User: The target is an Actinomycetota protein annotated as "polyketide cyclase / dehydrase and lipid transport".

Target sequence: MSTIQVADQTFVAAQPVRVGAAVAAPNRWRQWWPDLSLEVREDRAEQGIRWAVSGALTGTMEVWLEPALDGVILHYFLHAEPTGAFDSRKVLELNRIRRVAGKKMSFEIKGELEAGRKPGEPVG

Starting nanobody: QVQLQESGGGLVQAGGSLRLSCAASGSTSSIVIMGWYRQAPGKEREFVATIFRDGIADYADSVKGRFTISRDNAKNTVYLQMNSLKPEDTAVYYCAVAAPRGGGGRGLDNYWGQGTQVTVSS

A model of the two together, with the target as the first chain:
Amino acid sequence: MSTIQVADQTFVAAQPVRVGAAVAAPNRWRQWWPDLSLEVREDRAEQGIRWAVSGALTGTMEVWLEPALDGVILHYFLHAEPTGAFDSRKVLELNRIRRVAGKKMSFEIKGELEAGRKPGEPVG
Amino acid sequence: QVQLQESGGGLVQAGGSLRLSCAASGSTSSIVIMGWYRQAPGKEREFVATIFRDGIADYADSVKGRFTISRDNAKNTVYLQMNSLKPEDTAVYYCAVAAPRGGGGRGLDNYWGQGTQVTVSS
């Protein structure tokens, strides 16, 4: 069981392939996780992506895309240890900070992909 | 299997309110997400709102601030409170849910209601 354990879900009314492409764009990762270095372990395209994480944390991070209704449920997971010493009394706050960062990524993608949808058009 | 029963549609004047309900029955213990969609004549079905089991909700921009989705997990029922209705809200409203596929398979199956007519007169 890791010190940082984030599991979160966000509905995105867009096709899985578009969501997968948005998450897998490397130029965006610094914006979402500026203190992490990410190495792709598996790019699953429309099913998501898995990374090894280093930098401020050491561990694994994943987006899993689960088709639902007219879009996908974007599942975000982070399992990691802080790199170096940390105050164990602040574990809940550390987890909250990482949950907020993951949710920011999810909402940014959601806003972009849903905003491009025309009235009456199937999700894209 | 999940069966959906919608109610609450009808005729209302612009500025008025309606509350839609959709009760799910059958294999409902693991419904992941519930939502409302609508289809106006000659248009494609469009997203209105969704809500997760934990109550996290989301809305189309065109209804944000006017419509509220909620769910009662004990009754497996989703609601759509529609306030400040406009003629542009006239449509058939569909309840939708996604639930785990039975038989041990992976993924979710989608279930759709038959729809309830909402007509907003000017």
């Amino acid at each position: 069981m890791s010190t940082i354990q984030v599991a979160d879900q966000t509905f995105v009314a867009a096709q899985p392939v578009r969501v997968g492409a948005a998450v897998a764009a490397p130029n965006r990762w610094r914006q979402w996780w500026p203190d992490l270095s990410l190495e792709v372990r598996e790019d699953r395209a429309e099913q998501g992506i898995r990374w090894a994480v280093s930098g401020a944390l050491t561990g694994t991070m994943e987006v899993w895309l689960e088709p639902a209704l007219d879009g996908v449920i974007l599942h975000y997971f982070l399992h990691a240890e802080p790199t170096g010493a940390f105050d164990s009394r602040k574990v809940l706050e550390l987890n909250r900070i990482r949950r907020v960062a993951g949710k920011k990524m999810s909402f940014e993608i959601k806003g972009e992909l849903e905003a491009g949808r025309k009235p009456g058009e199937p999700v894209g | 299997q999940v069966q959906l029963q919608e109610s609450g549609g009808g005729l209302v004047q612009a500025g008025g309110s309606l509350r839609l309900s959709c009760a799910a029955s059958g294999s409902t213990s693991s419904i992941v997400i519930m939502g409302w969609y609508r289809q106006a004549p000659g248009k494609e079905r469009e997203f209105v709102a969704t809500i997760f089991r934990d109550g996290i909700a989301d809305y189309a921009d065109s209804v944000k601030g006017r419509f509220t989705i909620s769910r009662d997990n004990a009754k497996n029922t989703v609601y759509l409170q529609m306030n400040s209705l406009k003629p542009e809200d006239t449509a058939v409203y569909y309840c939708a849910v996604a639930a785990p596929r039975g038989g041990g398979g992976r993924g979710l199956d989608n279930y759709w209601g038959q729809g309830t007519q909402v007509t907003v007169s000017s």

Advisor: All structures and binding changes discussed here are computed predictions, with no measurement to confirm them.

User: What does L108K do in the nanobody's CDR3, where the leucine rests against target E66?

Advisor: It brings a large predicted loss. The lysine still lies against E66 and adds a salt bridge, so the contacts don't explain the drop. Possibly the charge pair fails to repay the cost of shedding water.

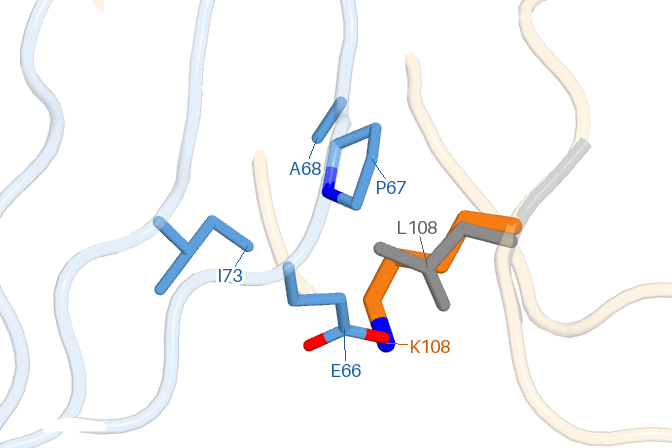
L108K, with the old side chain in gray, the new one in orange, and target E66, P67, A68 and I73 in blue. Only one of the repeated predictions is pictured each time, with dashes for its possible hydrogen bonds; the text counts only contacts that most of the models share.

User: And L108V, a smaller hydrophobic residue at that E66 contact?

Advisor: This mutant also ranks far worse than the starting baseline. Valine touches target E66 and A68, and binder R106 gains contact with target W64. Leucine's particular shape may matter more than the added contacts.

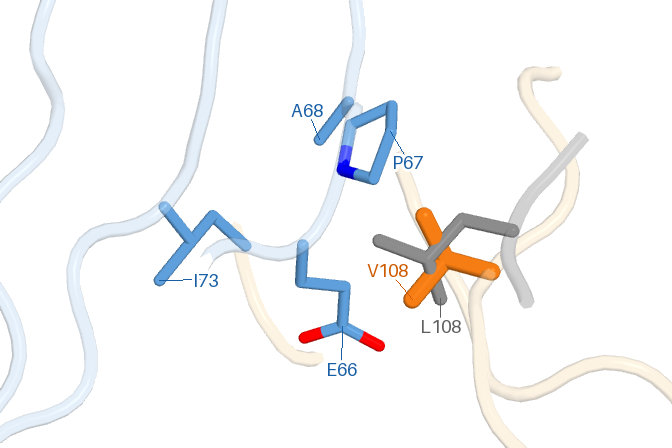
L108V beside target E66, P67, A68 and I73.

User: What about L108I+N110V? Besides the leucine at E66, it replaces a CDR3 asparagine that touches target L69 and hydrogen-bonds to its backbone.

Advisor: The predicted loss is large. No reliable binding pose emerges, so there are no new contacts to read, and the pair alone cannot show which substitution is responsible.

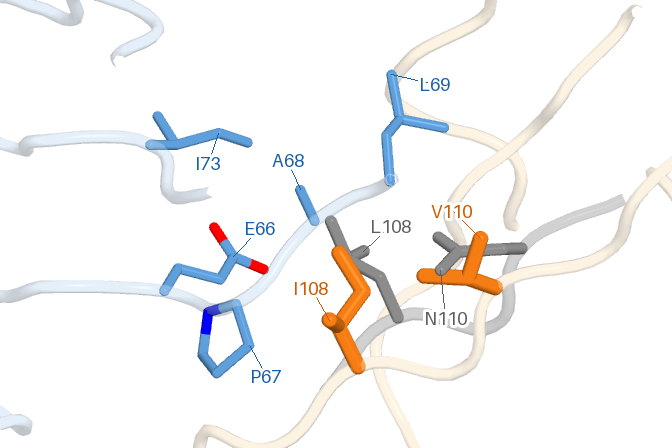
L108I+N110V near target E66, A68 and L69.

User: In CDR2, F52 lies against target Q9, T10, F11 and I73. How does F52Q fare?

Advisor: It ranks worse. Glutamine touches F11 and hydrogen-bonds to its backbone, but gives up the ring's other contacts. Elsewhere, binder V32 meets target I73, while binder E44 leaves target G120. A flexible polar side chain probably covers these strands less well than a flat ring.

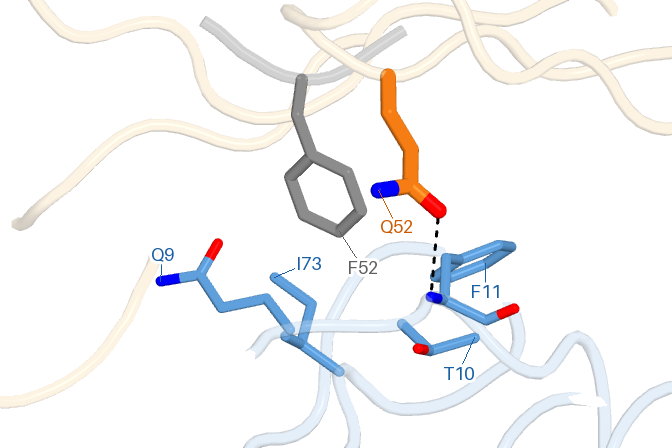
F52Q with target Q9, T10, F11 and I73.

User: What if N110V comes alone, replacing the asparagine bonded to target L69?

Advisor: It ranks far worse, and the nanobody cannot be placed with confidence, so this substitution is damaging even without L108I. Valine's side chain cannot hydrogen-bond to the target backbone, which is a plausible cause.

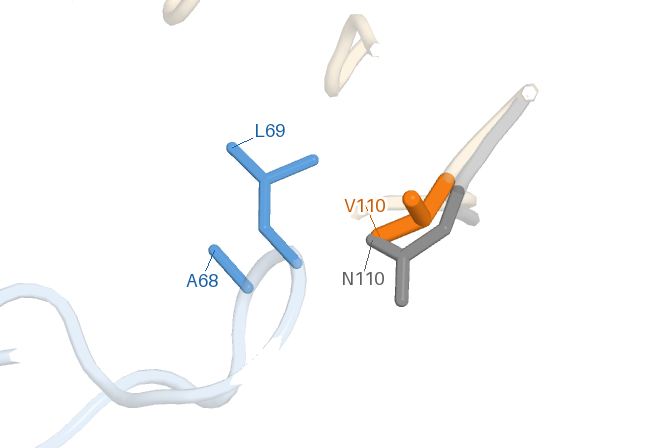
N110V laid onto the baseline's pose, beside target A68 and L69.

User: And N110M, with a longer side chain at the same L69 contact?

Advisor: Again a large loss is predicted, with no dependable pose. Since both branched and flexible nonpolar residues lose, the position seems to need its polar group.

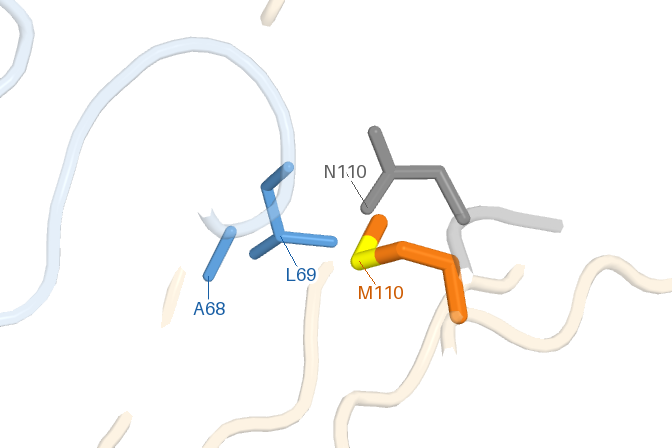
N110M near target A68 and L69.

User: CDR2's D58 forms a salt bridge with target K110 and sits near the like-charged target E114. What happens with D58Y?

Advisor: That is a predicted gain, and the mutant becomes the baseline. Tyrosine lies against target T10, F11, F107 and K110, and hydrogen-bonds to K103 and the backbone of Q9. In the binder's framework, K43 now touches target G120, E46 bonds to the G120 backbone, and F47 reaches target A13. Spanning strand and helix while removing repulsion from E114 probably outweighs the lost salt bridge.

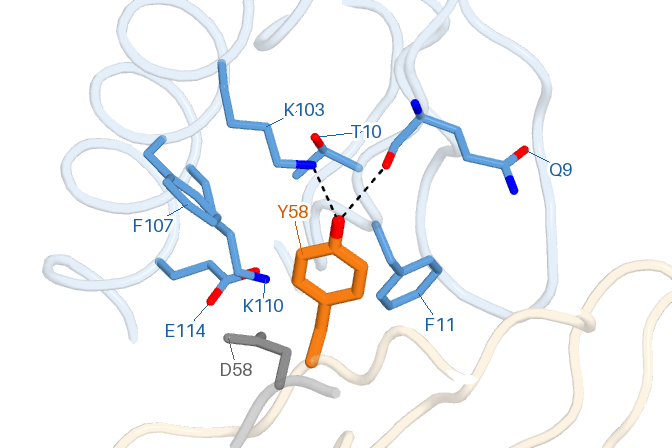
D58Y among target Q9, T10, F11, K103, F107, K110 and E114.

User: With Y58 in place, what does V97Y do? That CDR3 valine only grazes target L69.

Advisor: The ranking is essentially unchanged, so the baseline keeps valine. Tyrosine is just as marginal a partner for L69, and binder A96 loses its contact there. This side chain apparently contributes little to the interface.

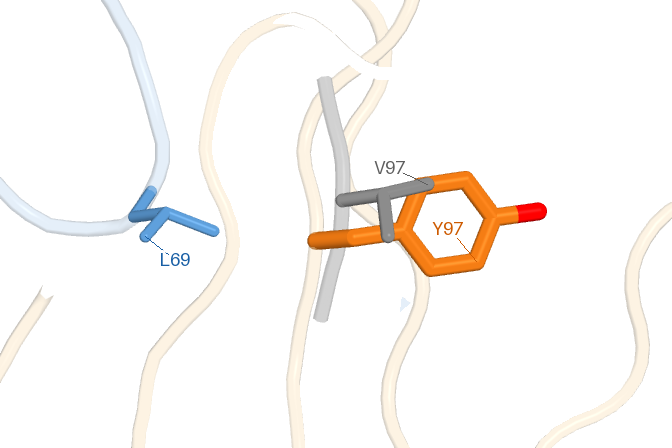
V97Y and target L69.

User: CDR1's I33 sits against target F11 and L69. How about I33W?

Advisor: It ranks far worse and yields no trustworthy pose. Tryptophan may be too bulky for the space beside these hydrophobic residues.

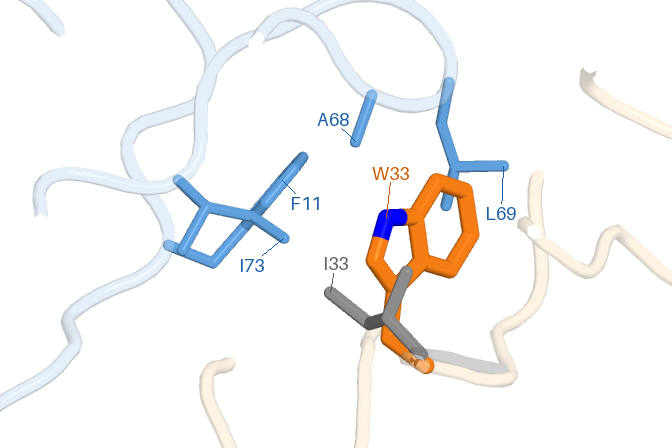
I33W superimposed on the baseline's pose, with target F11, A68, L69 and I73.

User: And I33Y at that same contact with F11 and L69?

Advisor: Another large predicted loss follows, with the binding geometry unresolved. Taken with tryptophan, this suggests that big aromatic rings don't fit here.

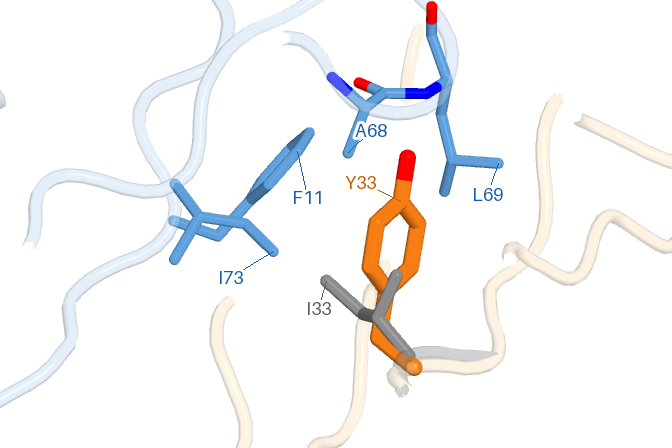
I33Y laid onto the baseline's pose, near target F11, A68, L69 and I73.

User: What about I33L+Y59F? The isoleucine touches target F11 and L69, while CDR2's Y59 only brushes target E114.

Advisor: The pair ranks better, and both substitutions join the baseline. Leucine keeps F11 and L69 and adds target I73, whereas F59 just skims target K110. A closer hydrophobic fit at binder position 33 is a reasonable guess, but neither substitution appears alone, so neither can take the credit.

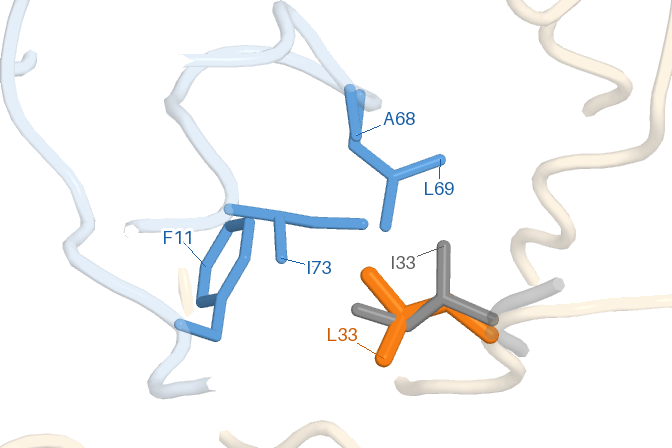
I33L with target F11, A68, L69 and I73.

User: L33 now meets target F11, L69 and I73, and CDR2's T50 also touches F11. What comes of L33P+T50P?

Advisor: A large predicted loss, with no convincing placement on the target. Proline restricts the backbone and removes its amide hydrogen, so either substitution, or both, could distort the nanobody's binding face.

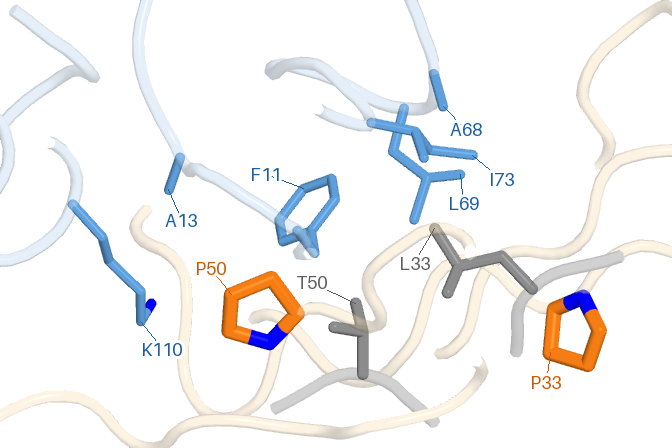
L33P+T50P overlaid on the baseline's pose, with target residues including F11, L69 and I73.

User: How does N110D fare, putting a charge where the asparagine touches target L69 and bonds to its backbone?

Advisor: It gives a predicted gain and is carried forward. Aspartate keeps both interactions with L69 and also touches target A68. Binder Y37 shifts its hydrogen bond from target D70 to the L69 backbone, and binder W112 gains contact with D70. Unlike valine and methionine, aspartate retains asparagine's shape and accepts hydrogen bonds, which may let this target loop settle more snugly.

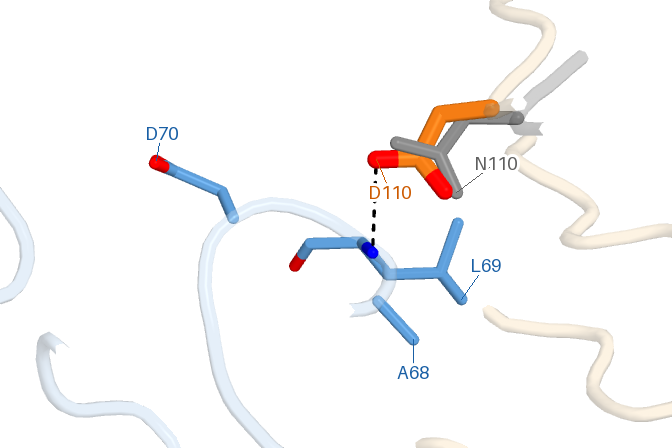
N110D beside target A68, L69 and D70.

User: What about Y58N? The tyrosine contacts target T10, F11, K103, F107 and K110, with hydrogen bonds to K103 and the Q9 backbone.

Advisor: This mutant ranks worse, so tyrosine stays. Asparagine touches F11 and bonds to its backbone, and binder F52 picks up target T10, but position 58 no longer reaches the helix. Since asparagine is also neutral, tyrosine's advantage probably goes beyond removing aspartate's charge.

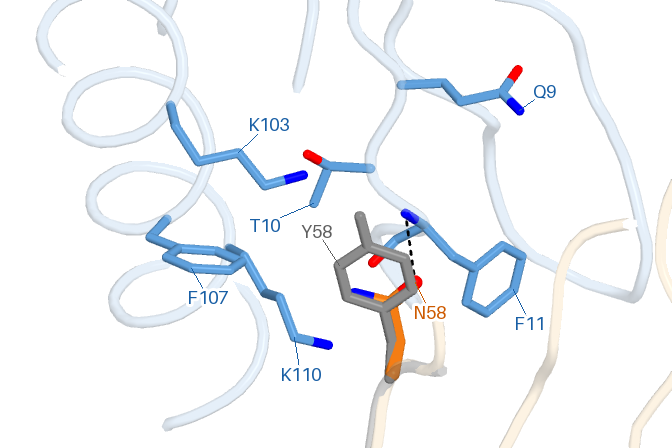
Y58N with target Q9, T10, F11, K103, F107 and K110.

User: In the baseline, F52 rests on target Q9 and I73. What does F52W do?

Advisor: The outcome is a large predicted loss, and no pose is reliable. The larger ring may crowd the site. With glutamine also losing, both size and ring character seem to count.

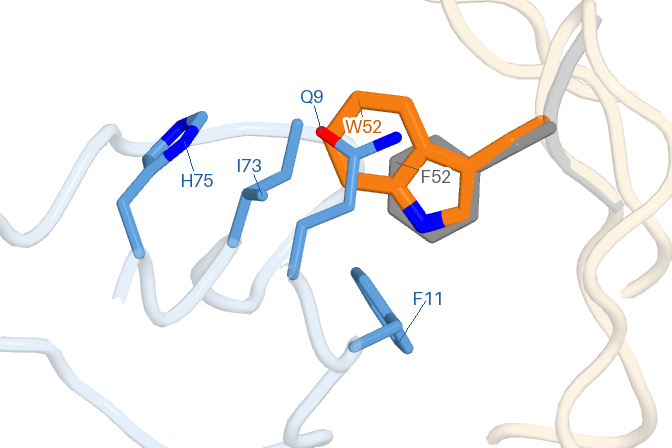
F52W laid onto the baseline's pose, near target Q9, F11, I73 and H75.

User: Which design is best overall?

Advisor: The one carrying I33L+D58Y+Y59F+N110D, which ranks far better than the start and has a confidently modelled interface.

Final nanobody: QVQLQESGGGLVQAGGSLRLSCAASGSTSSIVLMGWYRQAPGKEREFVATIFRDGIAYFADSVKGRFTISRDNAKNTVYLQMNSLKPEDTAVYYCAVAAPRGGGGRGLDDYWGQGTQVTVSS

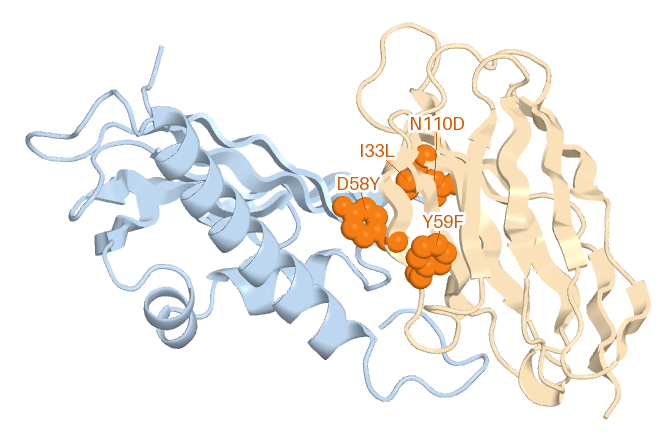
The whole final complex, with the target in pale blue, the binder in pale orange and the side chains that differ from the start as orange spheres.

User: What does this target want from a binder?

Advisor: The predictions favor close-fitting hydrophobic cover over target F11, L69 and I73. That means an aliphatic side chain at binder position 33, best as leucine alongside F59, and phenylalanine at 52, with binder F47 and T50 also meeting F11. At 58 they favor tyrosine, which reaches from the target's strand to its helix and hydrogen-bonds to both.

At the target's L69 loop, they favor a short hydrogen-bond acceptor at binder position 110, preferably aspartate, with framework Y37 and W112 contacting the same loop. Beside target E66, leucine remains the preferred residue at binder position 108.

They argue against big rings at 33, prolines at 33 and 50 together, glutamine or tryptophan at 52, short polar residues at 58, lysine or valine at 108, and nonpolar residues at 110. An added salt bridge or hydrogen bond does not by itself bring a predicted gain.